Interviewer: The target is a KTSC domain-containing protein from Bacteroidota: MTDYVSASGKKSGVTAYEIGKDFIKVEFNNSKIYTYRSSNNNKIMIEEMKSLALASEGLSTYIARNKLFLNFS

The starting binder is a nanobody: QVQLQESGGGLVQPGGSLRLSCAASGFTSDDSYQYWVRQAPEKGLEWVSTIRPFDGSIYYKDSVKGRFTVSRDNAKNTLYLQMNSLKPEDAAQYYCARLDLGRGQRRYRGQGTQVTVSS

Folding the sequences together gives this model.
Amino acid sequence: MTDYVSASGKKSGVTAYEIGKDFIKVEFNNSKIYTYRSSNNNKIMIEEMKSLALASEGLSTYIARNKLFLNFS
Amino acid sequence: QVQLQESGGGLVQPGGSLRLSCAASGFTSDDSYQYWVRQAPEKGLEWVSTIRPFDGSIYYKDSVKGRFTVSRDNAKNTLYLQMNSLKPEDAAQYYCARLDLGRGQRRYRGQGTQVTVSS
């Protein structure tokens, strides 16, 4: 997985990610890993999560704001 | 050695245009996310635009949709960001970047080019 290190220096619950064709895996607190797949989520939301992970900024907030609309395994 | 080199930044009036270039060298990237991020003073990194490798789909941050256009010249291995209708809030250091997909996923980012929008 790729380390998630915020450029702003803000602490984040997200610590790493892995991007695939139709999914993103997100690691929280160096421990729990959740997989968010395009097959059971809004594709636009999954691609937005990938973009936030790539910038290493805002991913934790996005997930928190949208957790009622995100499905994971 | 893998390198990304941005150019094309400068000073522009509100409503003006700039075209940023990102020349890449040392890459053999079939499966890479290519993207632009920017950083204004006292702010964190902000995502601007991404090209998805699998189908070439392009995604933009809402605040730049309709004003910014990403394109790529594969023969020159160069990524472009055409910025039109520039606003003071677009002033930032702009970075081009890549995430090479695969085991260990490697992330690369250039040194950036400054865009200044003055009244």

Where do they meet?

Designer: Every structure and binding outcome here is computed, not measured. The site spans a target helix from K43 to A55, a strand from Y17 to G20, and nearby loops. The nanobody, numbered sequentially, covers it with all three CDRs and some framework.

Interviewer: The first step is R52N in CDR2. The arginine forms salt bridges with target D22 and E47 and hydrogen-bonds to the target's K21 backbone. Is this likely to harm binding?

Designer: Yes, likely harmful. The variant has no reliable pose. Presumably the short, neutral asparagine cannot replace a charge that bridges two acids. The start remains the parent, the best design so far, on which the next step builds.

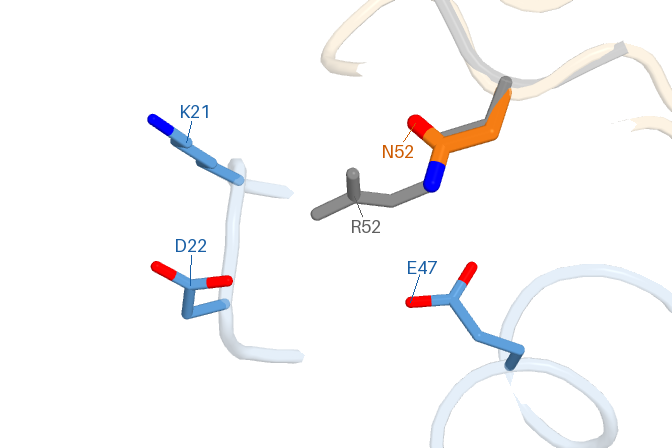
R52N on the parent's pose, with the old side chain gray, the new one orange, and target K21, D22 and E47 blue. Only one of the repeated predictions is pictured each time, with dashes for its possible hydrogen bonds; the description keeps to bonds found in a majority of the models.

Interviewer: Binder T50 only grazes target S51 and L54. Which direction does affinity move with T50F?

Designer: Downward, by prediction. The docking becomes uncertain, but a phenyl ring may be too bulky this close to the helix.

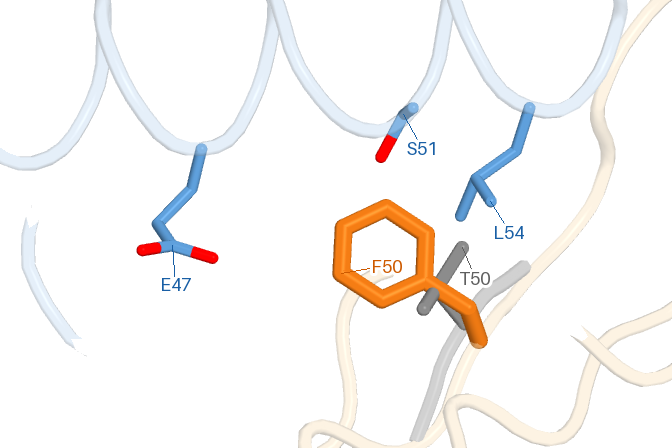
T50F on the parent's pose, with target E47, S51 and L54.

Interviewer: In CDR3, L101 rests against target I19. What happens to binding in the L101Q variant?

Designer: It likely goes down. No dependable pose emerges, though a polar amide is plausibly a poor partner for isoleucine.

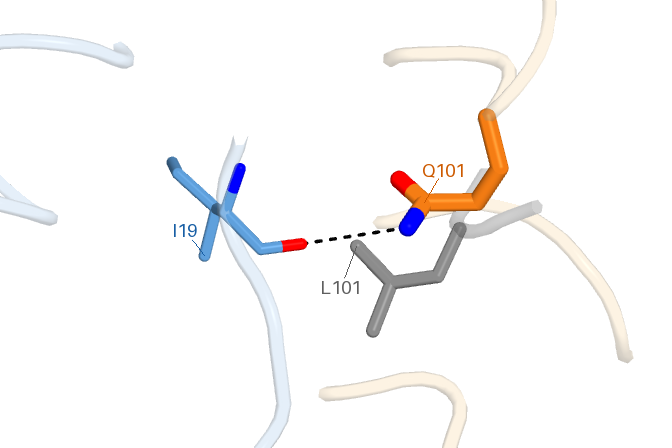
L101Q beside target I19.

Interviewer: Binder Y33 contacts target I19, K50 and L54, hydrogen-bonding to the lysine, while binder F54 lies over target G20 and K21. What does Y33L with F54L do to affinity?

Designer: It lowers predicted affinity sharply and leaves the pose unresolved. Two aromatic rings go at once, so this step cannot apportion the loss.

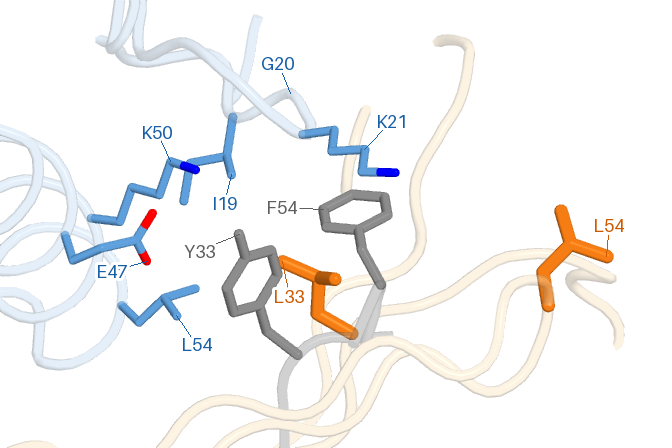
Y33L and F54L with target I19, G20, K21, E47, K50 and L54.

Interviewer: Binder R107 hydrogen-bonds to target Y17 and S56. Would R107N, paired with F54T over target G20 and K21, likely compromise the hold?

Designer: Yes, likely severely. The binder cannot be placed with confidence. Both new side chains may fall short of the old partners, but their effects are entangled.

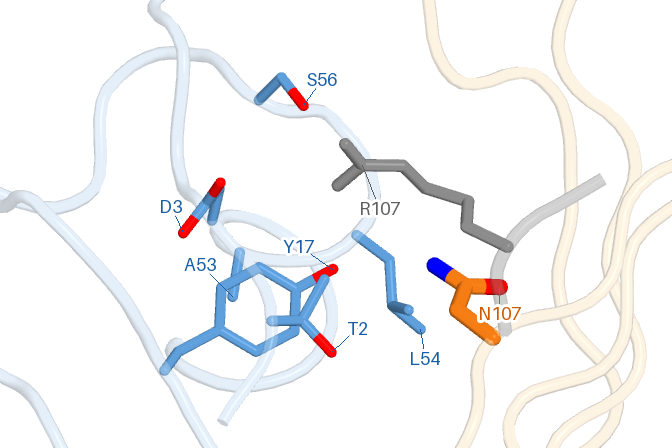
R107N with target T2, D3, Y17, A53, L54 and S56.

Interviewer: Is F54L alone, removing the ring from target G20 and K21, likely to be harmful?

Designer: Yes, likely very harmful, again without a trustworthy pose. A flat ring probably covers the glycine and the lysine's carbon chain better than branched leucine. This substitution could account for the earlier loss alongside Y33L.

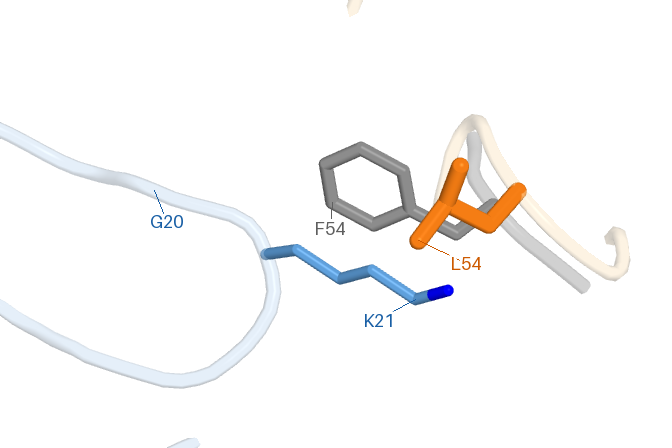
F54L on the parent's pose, with target G20 and K21.

Interviewer: In CDR3, L99 touches target I19 and L54. Which way does affinity move with L99Y?

Designer: Upward in the prediction, making this the parent. Tyrosine keeps both contacts, reaches target Y17 and hydrogen-bonds to target T2, so the ring may fill this hydrophobic patch better. Elsewhere, binder Y33 gains a hydrogen bond to target E47, while binder Y35 and Q105 lose theirs to the target backbone.

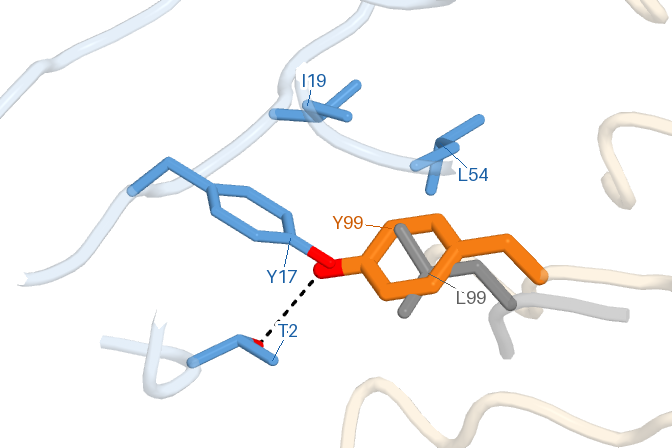
L99Y with target T2, Y17, I19 and L54.

Interviewer: Y99V replaces that ring on the patch, and Q105L changes a CDR3 residue that now just brushes target T2, E18 and I19. What happens to binding with both?

Designer: It likely goes far down, with no clear pose. Valine may underfill the patch, but either substitution could be responsible.

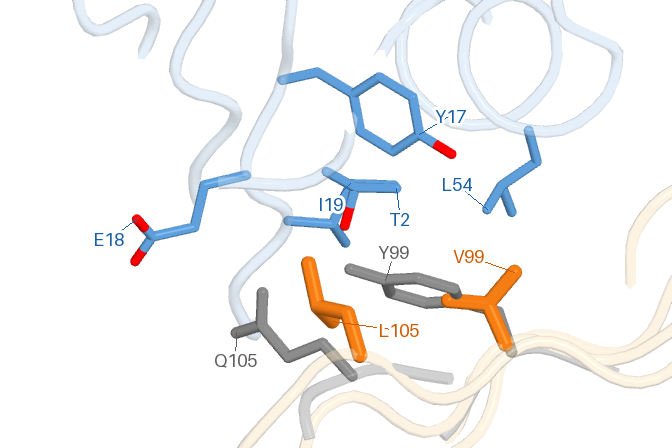
Y99V and Q105L on the parent's pose, with target T2, Y17, E18, I19 and L54.

Interviewer: What does Q105L alone do to affinity, given those light contacts?

Designer: It lowers modelled affinity greatly. Leucine sits against target E18, and binder R52 loses its packing with target K43. A nonpolar group beside an acid may be unfavorable, but the contacts don't explain so large a drop.

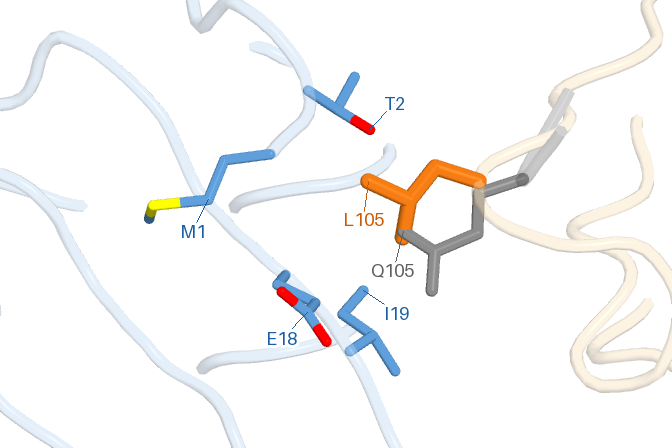
Q105L with target M1, T2, E18 and I19.

Interviewer: In this parent, binder F54 leans on target K21. Would F54Y likely compromise the hold?

Designer: Unlikely; the hold probably stays the same, and the parent keeps phenylalanine. Tyrosine makes the same contact, suggesting that the ring is what matters. Binder Y99 loses touch with target Y17 at no apparent cost.

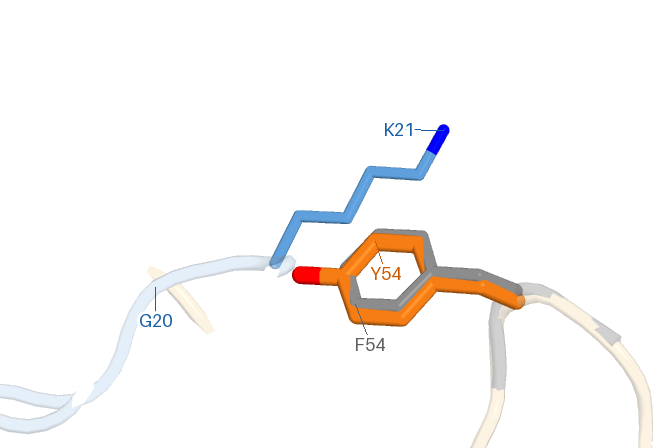
F54Y with target G20 and K21.

Interviewer: Binder Y99 meets target T2, Y17, I19 and L54, and binder L101 meets target I19. Is Y99F with L101I likely to be harmful?

Designer: No, likely beneficial, and both carry forward. F99 gives up the hydrogen bond to target T2 but keeps the packing, and I101 adds target G20. Binder Q105 regains its bond to the target's I19 backbone. The hydroxyl looks dispensable, though this pair alone cannot say which substitution helps.

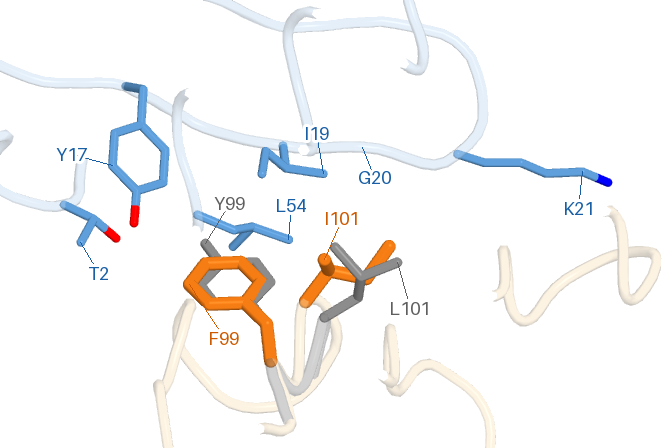
Y99F and L101I with target T2, Y17, I19, G20, K21 and L54.

Interviewer: Binder Y33 now hydrogen-bonds to target E47 and K50, and F99 covers target Y17, I19 and L54. Which direction does affinity move with Y33L plus F99Y?

Designer: Steeply downward, as computed, and the pose is uncertain. Tyrosine at 99 is tolerated earlier, so I suspect the loss of Y33's ring and hydrogen bonds, but that substitution isn't isolated.

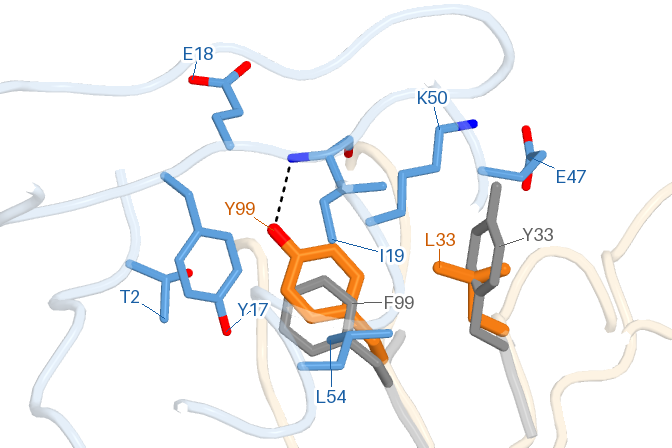
F99Y and Y33L with target T2, Y17, E18, I19, E47, K50 and L54.

Interviewer: What happens to binding with F99L, which takes the ring off target Y17, I19 and L54?

Designer: It likely falls a long way. Leucine still touches target I19 and L54 but misses Y17, and binder Y59 loses target I44. The smaller side chain probably covers the patch less completely.

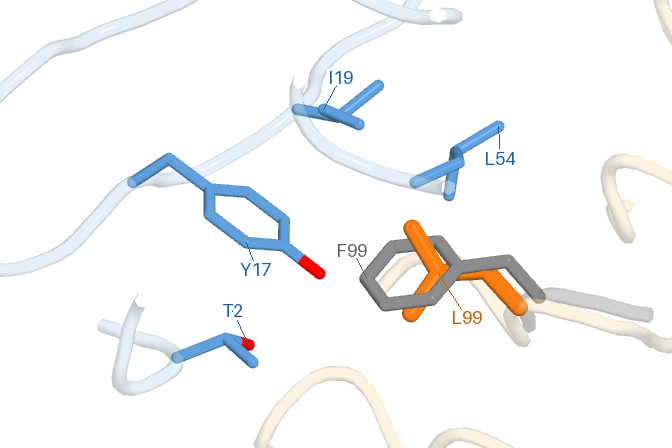
F99L with target T2, Y17, I19 and L54.

Interviewer: Binder I101 lies against target I19 and G20. What does I101L do to affinity?

Designer: Nothing meaningful; predicted affinity holds steady, and the parent keeps isoleucine. Leucine makes both contacts, and the tie points to Y99F as the source of the paired gain. Binder F99 also loses target Y17, so that contact seems optional.

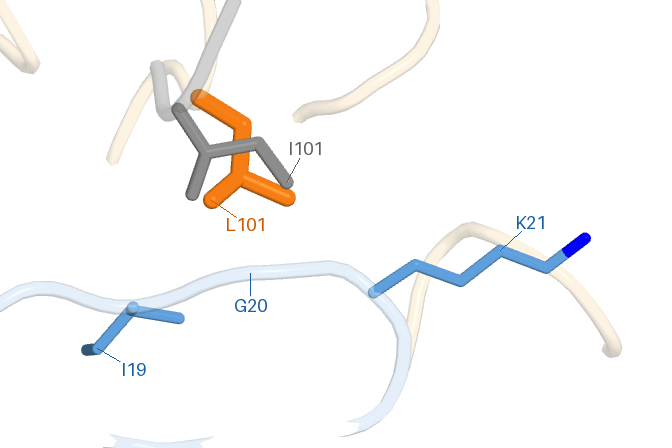
I101L with target I19, G20 and K21.

Interviewer: Would F99V, at the parent's contact with target Y17, I19 and L54, likely compromise the hold?

Designer: Yes, likely by a wide margin. Valine reaches only target L54, and binder I101 loses target G20. It appears too short to span from helix to strand.

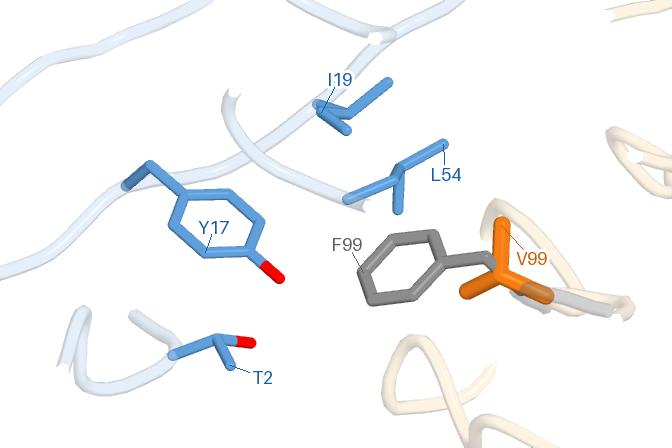
F99V with target T2, Y17, I19 and L54.

Interviewer: Binder R52 bridges target D22 and E47, while Q105 touches target E18 and bonds to the I19 backbone. Is R52Q with Q105K likely to be harmful?

Designer: Yes, likely very harmful. The nanobody docks differently, with Q52 hydrogen-bonding to target S60 and the S12 backbone, and K105 against target F72. Losing the salt bridges may unseat it, though either substitution could contribute.

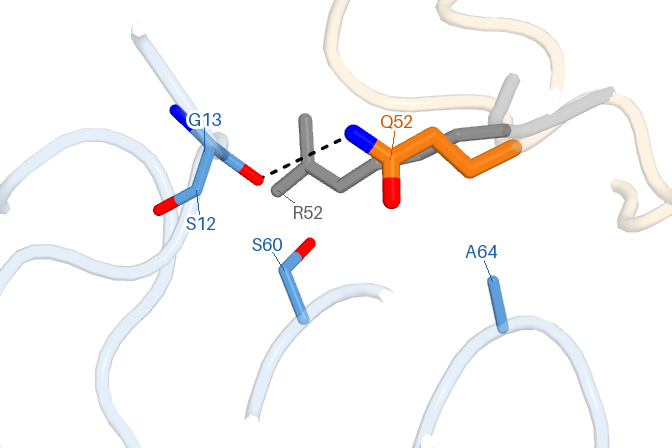
R52Q with the parent laid onto the new pose, near target S12, G13, S60 and A64.

Interviewer: In CDR3, R107 hydrogen-bonds to target Y17, S56 and the L54 backbone. Which way does affinity move with R107K?

Designer: Upward, by prediction, so this becomes the parent. Lysine keeps only the backbone bond, so the contacts don't explain the gain. Perhaps a slimmer cation fits more easily at the helix's end.

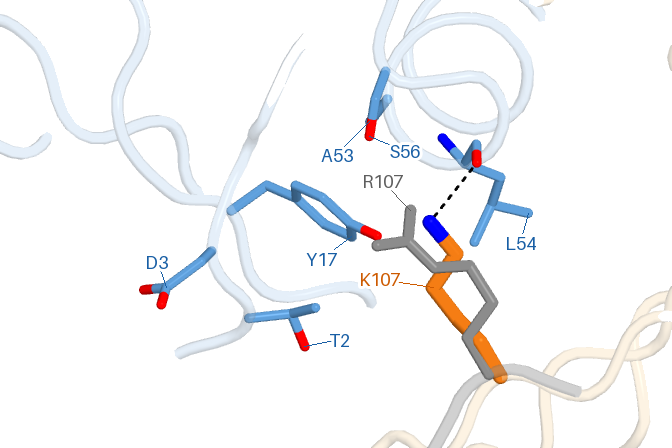
R107K with target T2, D3, Y17, A53, L54 and S56.

Interviewer: Which design ranks best overall?

Designer: That one, carrying L99F, L101I and R107K. It has a confidently modelled interface and is predicted to bind far better than the start: QVQLQESGGGLVQPGGSLRLSCAASGFTSDDSYQYWVRQAPEKGLEWVSTIRPFDGSIYYKDSVKGRFTVSRDNAKNTLYLQMNSLKPEDAAQYYCARFDIGRGQRKYRGQGTQVTVSS

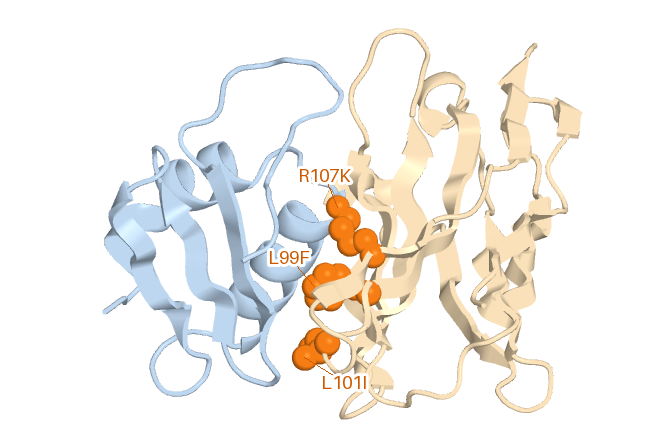
The final complex, with the target pale blue, the binder pale orange, and side chains that differ from the start as orange spheres.

Interviewer: What does this target want from a binder?

Designer: The predictions favor hydrophobic cover over target I19 and L54, with an aromatic at binder position 99, preferably phenylalanine, and isoleucine or leucine at 101. In CDR2, they favor phenylalanine or tyrosine at 54 against target K21, and arginine at 52 between target D22 and E47. Glutamine at 105 and lysine at 107 supply hydrogen bonds to the target backbone. Binder Y33, bonded to target E47 and K50, looks worth keeping, though the evidence comes only from paired substitutions.

On the binder, the predictions argue against leucine or valine at 99, leucine at 54 or 105, glutamine at 101, a bulky ring at 50, and removing the charge at 52.